Target, an N-acetyltransferase domain-containing protein from Fusobacteriales (possibly a single domain of it): MFHKFEGKYDKIILEPLKKEDIEDLRLLRNKKENRECFIYQKEISKEEQEKWFEKYLEKETDIMFVVSLKEDKRPIGYVALYDIDNEKKTCEFGRIIVDKTKVLEKGIGAQITKCCCDIGFEKLGMNMIYLEVFSDNIPALKTYLKVGFIERKRYIKNDKEIIYMEYFK

Starting design, a 68-residue minibinder: MSPDDQLKLHREAYEMFETLEDYKSFAKGLRKFIELALKEGVKTSPNFKKNALEFLKTTEDKIKELEQ

Here is the predicted structure of the unmutated complex.
């Protein structure tokens, strides 16, 4: 979806994902350490990325952002709100990826999460934002608790325990 | 995870905070968690309510301190 939502929080800026951003996204996602964090672990080709972006633009339920540092506007990562449901006023937070080689400060993940969710509440009119996180990912759990997410339930997916968390406006 | 185990994890996360906004954002979630955990029919240890409300007060007092 072409969108114009943006936000600022602490040291970061979120701006709409554009076509000129998708090659850098592909390269970052194709790094071995990042591929291991996703269900689809095969390297993404340029052609696959172009087709993905075409489908992304056709979806009206998904918005993605480029994350940049305020200081110099340097891109450092990406994040999304997806499965936007305007009847329920809910959406999912995720697809967060940060270039660890560009992150000089701790707590950037929490800033991105807070900024992205503030866009969801304040600009998209959402009342609740949810996410899934592996139960053994204690650092992410603590980051989400810091932002204001709370655990609501647990379940098994593909032999791994998942925590479903919600963040209320 | 039980409400008591969740309270413990909230306490562990609290130790990592540095800024006023950390405590304020966390407190929003903590209030909602306690509200849900104290609903009728939810099983908690005998001291859960006391412990949860004391922790919320600690968090709110920290916010007041930092706002001065």
């Amino acid at each position: 979806m072409f969108h114009k939502f943006e936000g600022k929080y602490d040291k970061i800026i979120l701006e709409p994902l554009k076509k000129e951003d998708i090659e850098d996204l592909r390269l970052l996602r194709n790094k071995k350490e990042n591929r291991e964090c996703f269900i689809y672990q095969k390297e993404i080709s340029k052609e696959e990325q172009e087709k993905w972006f075409e489908k992304y633009l056709e979806k009206e339920t998904d918005i993605m952002f480029v994350v940049s540092l305020k200081e110099d506007k340097r891109p450092i990562g990406y994040v999304a709100l997806y499965d936007i449901d305007n009847e329920k006023k809910t959406c999912e937070f995720g697809r967060i990826i940060v270039d660890k080689t560009k992150v000089l400060e701790k707590g950037i993940g929490a800033q991105i999460t807070k900024c992205c969710c503030d866009i969801g509440f304040e600009k998209l009119g959402m009342n609740m934002i949810y996410l899934e996180v592996f139960s053994d990912n204690i650092p992410a759990l603590k980051t989400y608790l810091k932002v204001g997410f709370i655990e609501r339930k647990r379940y098994i997916k593909n032999d791994k325990e998942i925590i479903y968390m919600e963040y209320f406006k | 995870m039980s409400p008591d185990d969740q309270l413990k994890l909230h306490r562990e996360a609290y130790e990592m905070f540095e800024t006023l906004e950390d405590y304020k954002s966390f407190a929003k979630g903590l209030r909602k968690f306690i509200e849900l955990a104290l609903k009728e029919g939810v099983k908690t240890s005998p001291n859960f309510k006391k412990n949860a409300l004391e922790f919320l007060k600690t968090t709110e007092d920290k916010i007041k301190e930092l706002e001065q």

The site on the target spanned helical residues (K114, I138, L141 to T143 and L145 to V147), strand residues (Y9, I150 to R152, R154, Y167 and F168) and the loop residues G148 and K169. The binder met it mainly through its N-terminus and first two helices. All structures and binding effects described here were computed, and none was measured. Each design was made from, and compared with, the best design so far, termed the template.

The first design carried A13W in helix 1, where the alanine lay against target K142 and L145. With this edit included, the binder was predicted to underperform the template by far. No reliable pose emerged, probably because an indole could not fit the space of a methyl group.

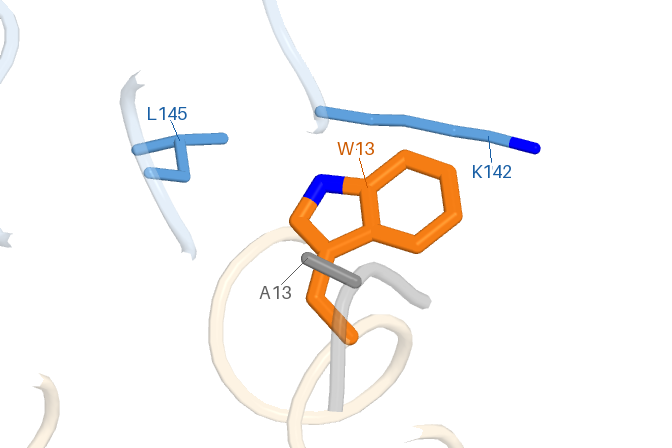
A13W beside target K142 and L145, with the old side chain in gray, the new one in orange and target residues in blue. Only one of the repeated predictions is pictured each time, with dashes for its possible hydrogen bonds; the description keeps to bonds found in a majority of the models.

The next design combined M1K and F33V. The N-terminal M1 touched target R154 and made a backbone hydrogen bond to E151, while F33, in helix 2, rested on target I150. Predicted binding deteriorated sharply, and the binder could not be placed with confidence. Lysine may have been repelled by R154, or valine may have been too short to cover I150.

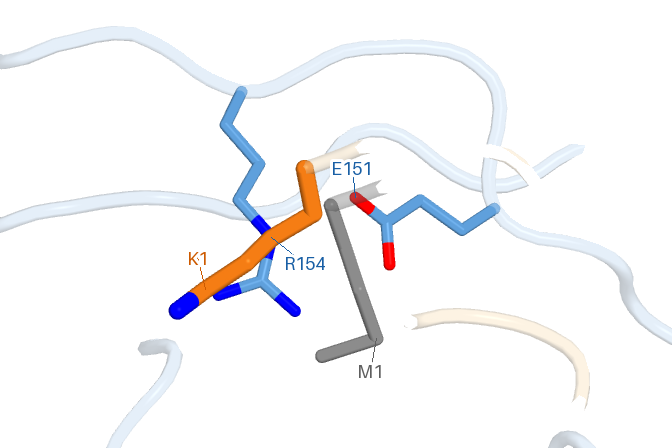
M1K beside target E151 and R154.

K32R and L36D both altered helix 2, where K32 contacted target I150 and F168, and L36 lay along target R152. By the model's reckoning, this variant was a weaker binder than the template. R32 kept the lysine's partners and D36 formed a salt bridge with R152, but contacts shifted elsewhere, and binder F26 lost its backbone hydrogen bond to target K146. An exposed ion pair may have been a poor exchange for leucine's nonpolar contact.

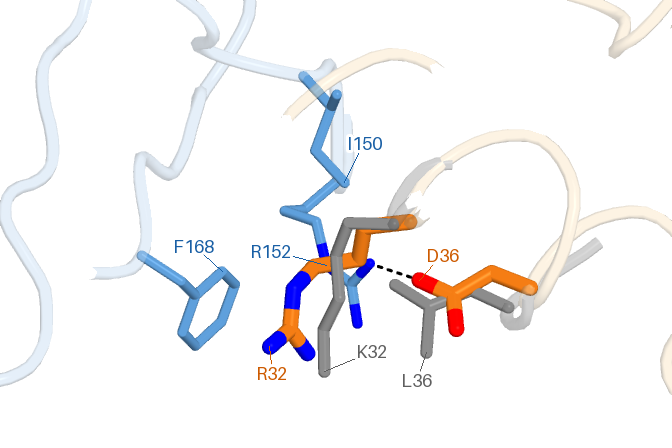
K32R and L36D with target I150, R152 and F168.

S25Q and F26I changed neighbours in helix 2. S25 touched target V147 and hydrogen-bonded to its backbone, while F26 leaned on target K146 and shared a backbone hydrogen bond with it. With both edits present, the binder was expected to fall far short of the template. No dependable pose was found, and either a longer side chain at 25 or a β-branched one at 26 could have disturbed this close backbone approach.

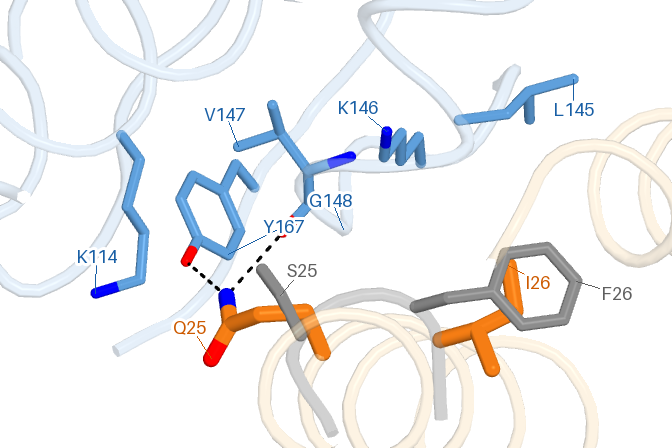
S25Q and F26I near target K146, V147 and G148.

L36R replaced the leucine against target R152 and was paired with N47D, at a helix 3 position without steady target contact. Modelled binding deteriorated greatly, and the pose became uncertain. Repulsion between the two arginines was plausible, although an effect of N47D on the binder's fold could not be excluded.

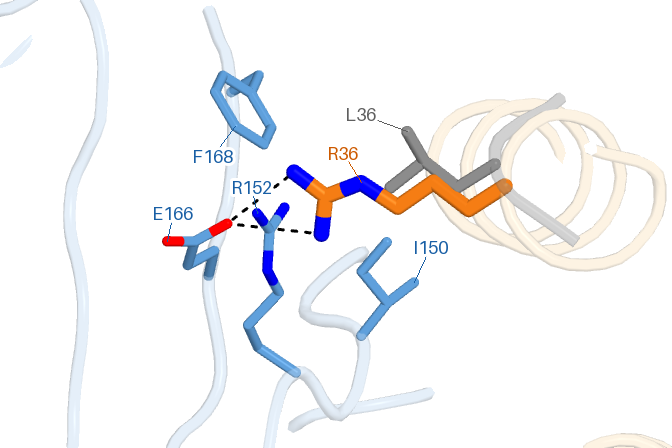
L36R near target I150, R152 and F168.

L9Y altered a helix 1 leucine that sat against target K142 and L145. The model rated this variant a weaker binder than the template. The tyrosine touched target I138 and L141 instead, while binder S25 lost its hydrogen bond to target V147 and binder F26 lost its packing against K146. The rigid ring probably could not occupy the leucine's place without shifting the binder.

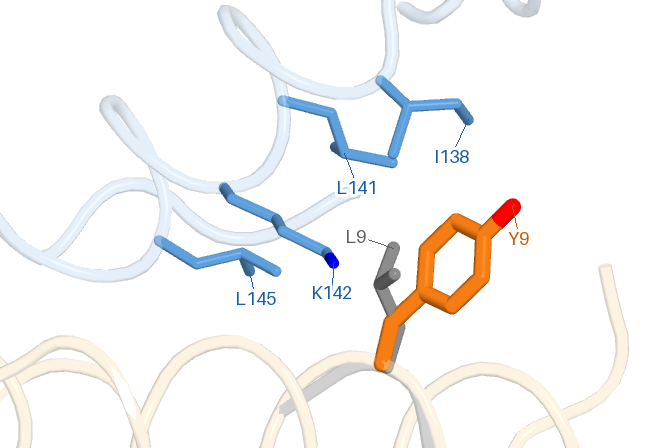
L9Y with target I138, L141, K142 and L145.

F33M exchanged the ring resting on target I150 for a flexible chain. Carrying this edit, the binder was predicted to underperform the template. M33 still reached I150, but helix 1 lost contacts, including the salt bridge from binder E12 to target K142. The phenylalanine may have helped hold the binder's helices in register.

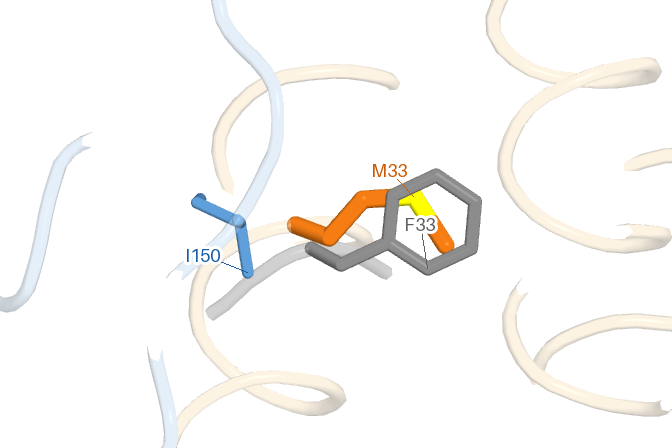
F33M beside target I150.

H10Y was combined with S25R. In helix 1, H10 contacted target L145, while S25 bonded to the backbone of target V147. Computed binding deteriorated. Y10 retained L145, and R25 left V147 to touch target K114, form a salt bridge with D118 and hydrogen-bond to Y167. Binder D22 switched its salt bridge from target K146 to K114. The new polar contacts apparently did not repay those lost, though neither edit could be blamed alone.

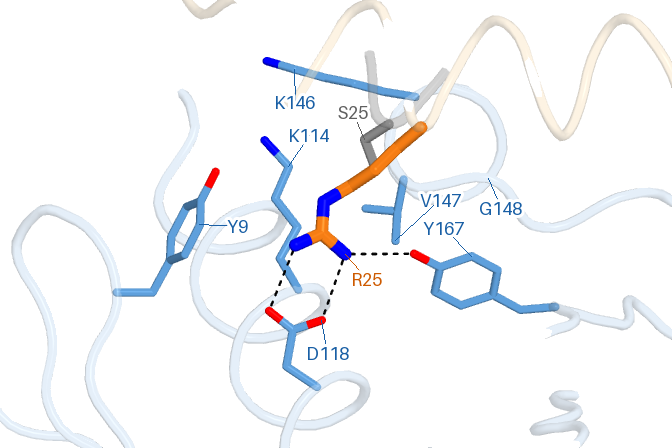
S25R with target K114, D118, V147 and Y167.

S25Q was then made alone, again replacing the serine bonded to target V147. By the model's reckoning, it gave a weaker binder than the template. Glutamine touched target K114 and V147 but lacked the hydrogen bond, and binder F26 no longer lay against target K146. A short hydroxyl side chain thus seemed to suit this spot, and the larger loss in the earlier pair suggested that F26I had added damage.

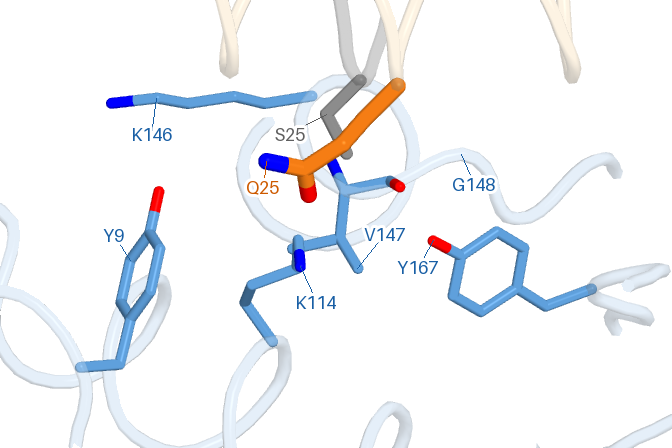
S25Q with target K114, K146 and V147.

H10A removed the imidazole next to target L145. With this edit, the binder was expected to track the template closely, and the template was kept. Alanine only grazed L145, implying that the histidine's contact contributed little.

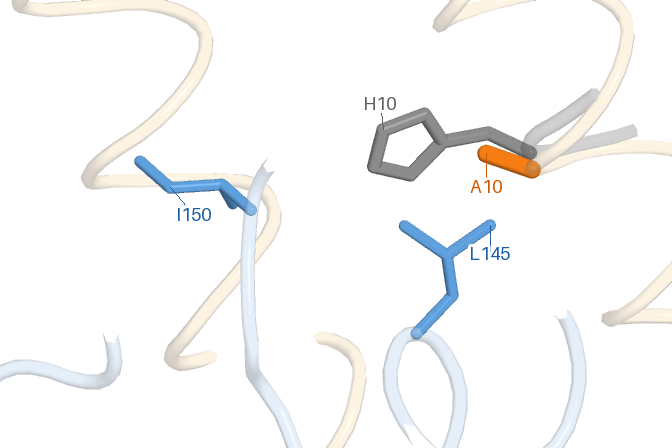
H10A near target L145 and I150.

L9M returned to the leucine against target K142 and L145. Predicted binding improved, and this design became the template. Methionine kept both partners and also reached target L141. Unlike tyrosine, its slender, flexible chain could probably extend across the hydrophobic patch without displacing the binder.

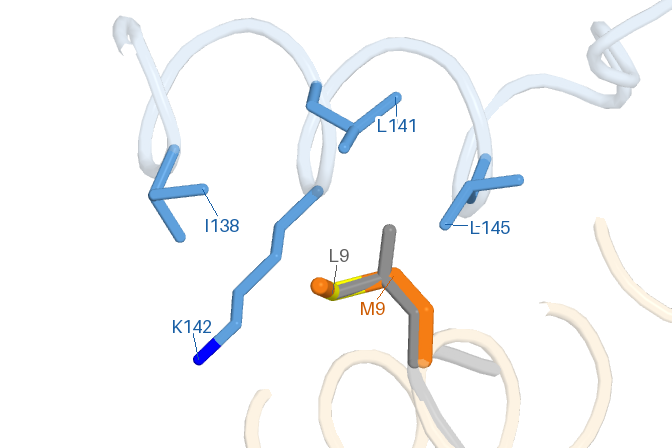
L9M with target L141, K142 and L145.

M9L, which reverted the methionine touching target L141, K142 and L145, was paired with L36G, which removed the side chain against target R152. The model judged this variant a far weaker binder than the template and gave no trustworthy pose. Because it differed from the starting design only by L36G, the lost pose pointed to glycine, which offers no side-chain packing and tends to destabilize helices.

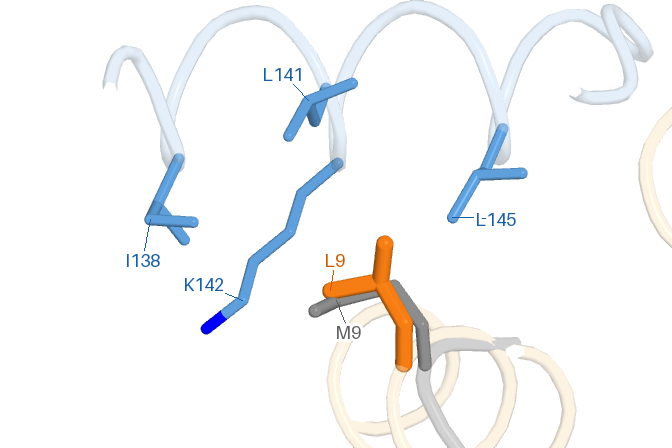
M9L with target L141, K142 and L145.

E21V changed a helix 2 glutamate that, in this template, touched target Y9 and formed a salt bridge with target K114. With valine there, the binder was predicted to underperform the template by a wide margin. The Y9 contact survived but the salt bridge did not, suggesting that the charge mattered, although valine's low helix propensity may also have contributed.

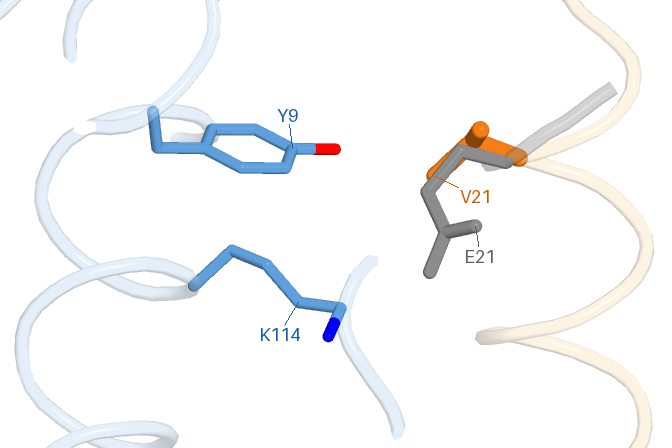
E21V beside target Y9 and K114.

A13D and E21D put aspartate in place of the alanine against target K142 and L145 and the glutamate paired with target K114. Modelled binding deteriorated severely, leaving no credible pose. As with tryptophan, position 13 may have lacked room, and a charge against L145 would be costly to bury. The shorter acid at 21 might also have fallen short of K114.

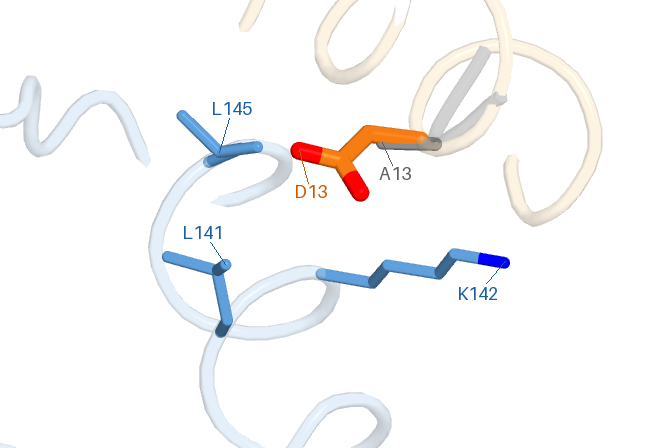
A13D near target L141, K142 and L145, with the variant laid onto the earlier design's pose.

M1S replaced the methionine that touched target R154 and bonded through its backbone to target E151. By the model's reckoning, this variant was a stronger binder, and it became the template. Serine preserved the backbone bond and added hydrogen bonds to E151 and R154. A small, neutral hydroxyl probably suited these oppositely charged residues better than a nonpolar chain.

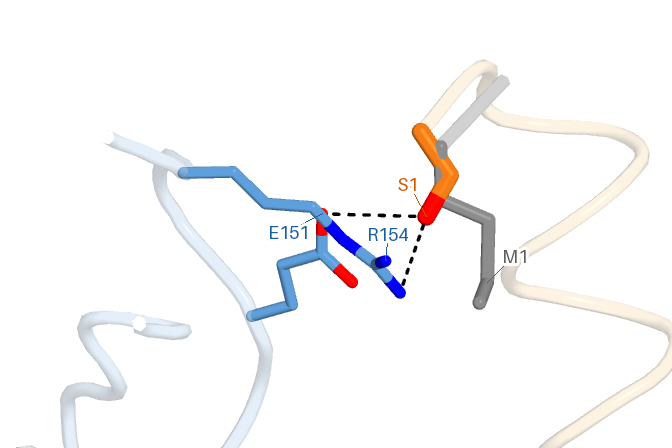
M1S with target E151 and R154.

F17L and K28H came together. F17, in the loop after helix 1, rested on target K146, and K28, in helix 2, contacted target Y167 and K169. With both included, the binder was predicted to outbind the template, and both were carried forward. L17 kept the K146 contact, and H28 hydrogen-bonded to the backbone of target F168 and K169. Binder M16 gained a backbone hydrogen bond to K146, and binder E12 regained its salt bridge with target K142. Less positive charge near K169 or a better-seated loop could each have helped, but the edits were not separated.

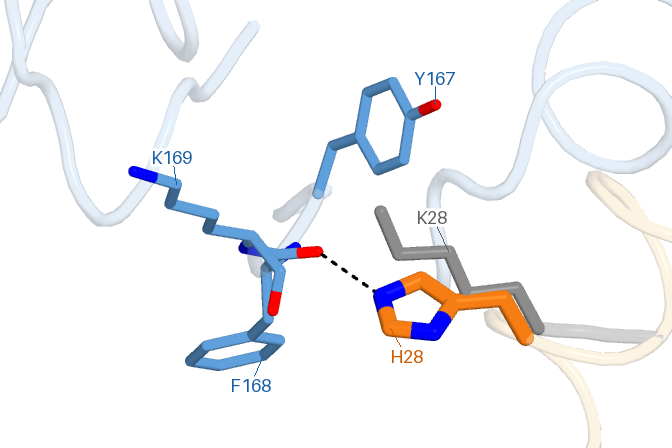
K28H with target Y167, F168 and K169.

K32R was made alone, at the lysine lying against target I150 and F168. Computed binding remained comparable, and the template stood. Arginine kept the same partners, so either long basic side chain appeared adequate. Although the template had since changed, this suggested that L36D accounted for the earlier loss with K32R.

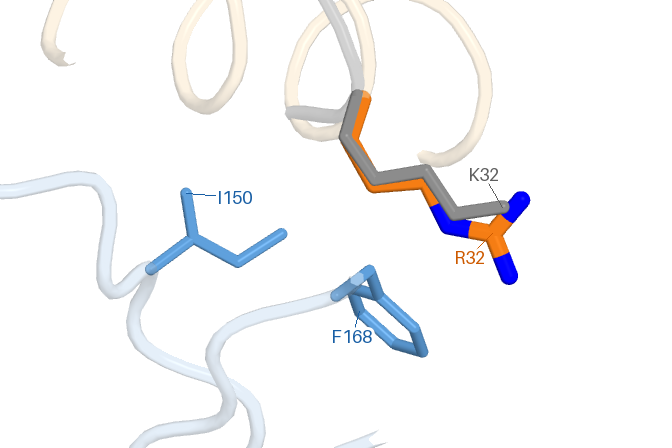
K32R with target I150 and F168.

F26Y added a hydroxyl to the ring that leaned on target K146, at the residue sharing a backbone hydrogen bond with it. The model found this variant about as good a binder as the template, and the edit was not adopted. Both interactions persisted, and the hydroxyl found no new target partner.

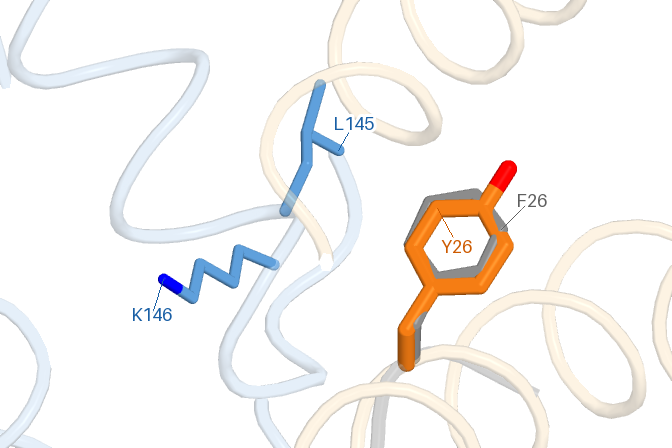
F26Y beside target L145 and K146.

The best design overall carried M1S, L9M, F17L and K28H. It had a confidently modelled interface and was predicted to bind far better than the starting design.

Final design: SSPDDQLKMHREAYEMLETLEDYKSFAHGLRKFIELALKEGVKTSPNFKKNALEFLKTTEDKIKELEQ

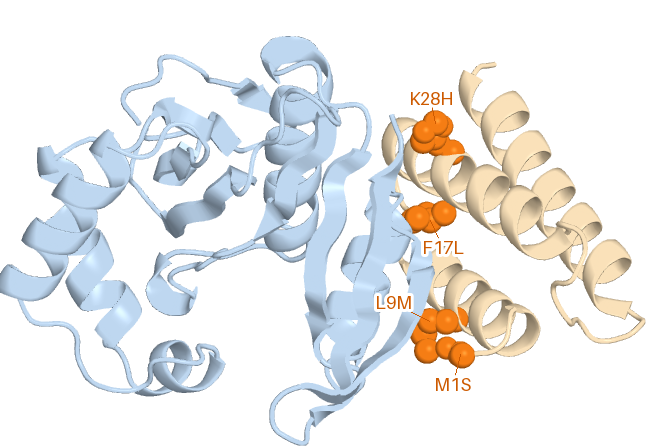
The final complex, with the target in pale blue, the binder in pale orange and side chains that differ from the start as orange spheres.

For this target, the predictions favored a flexible hydrophobic side chain at binder position 9, spanning target L141, K142 and L145, with a small alanine at 13. They favored serine at 1 for target E151 and R154, and serine at 25 for the backbone of target V147. An aromatic ring at 26 suited target K146, as phenylalanine at 33 suited I150 and leucine at 36 suited R152. Leucine at 17 and histidine at 28 were favored as a pair. Glutamate at 21 appeared worth keeping, and the final design also retained binder E12 and D22 opposite target K142 and K146. Position 10 tolerated alanine, and position 32 accepted lysine or arginine. The predictions disfavored tryptophan at 13, tyrosine at 9, valine at 21, longer side chains at 25, methionine at 33 and glycine at 36. Charge at 13 or 36 also appeared unfavorable, though it was tested only alongside other edits.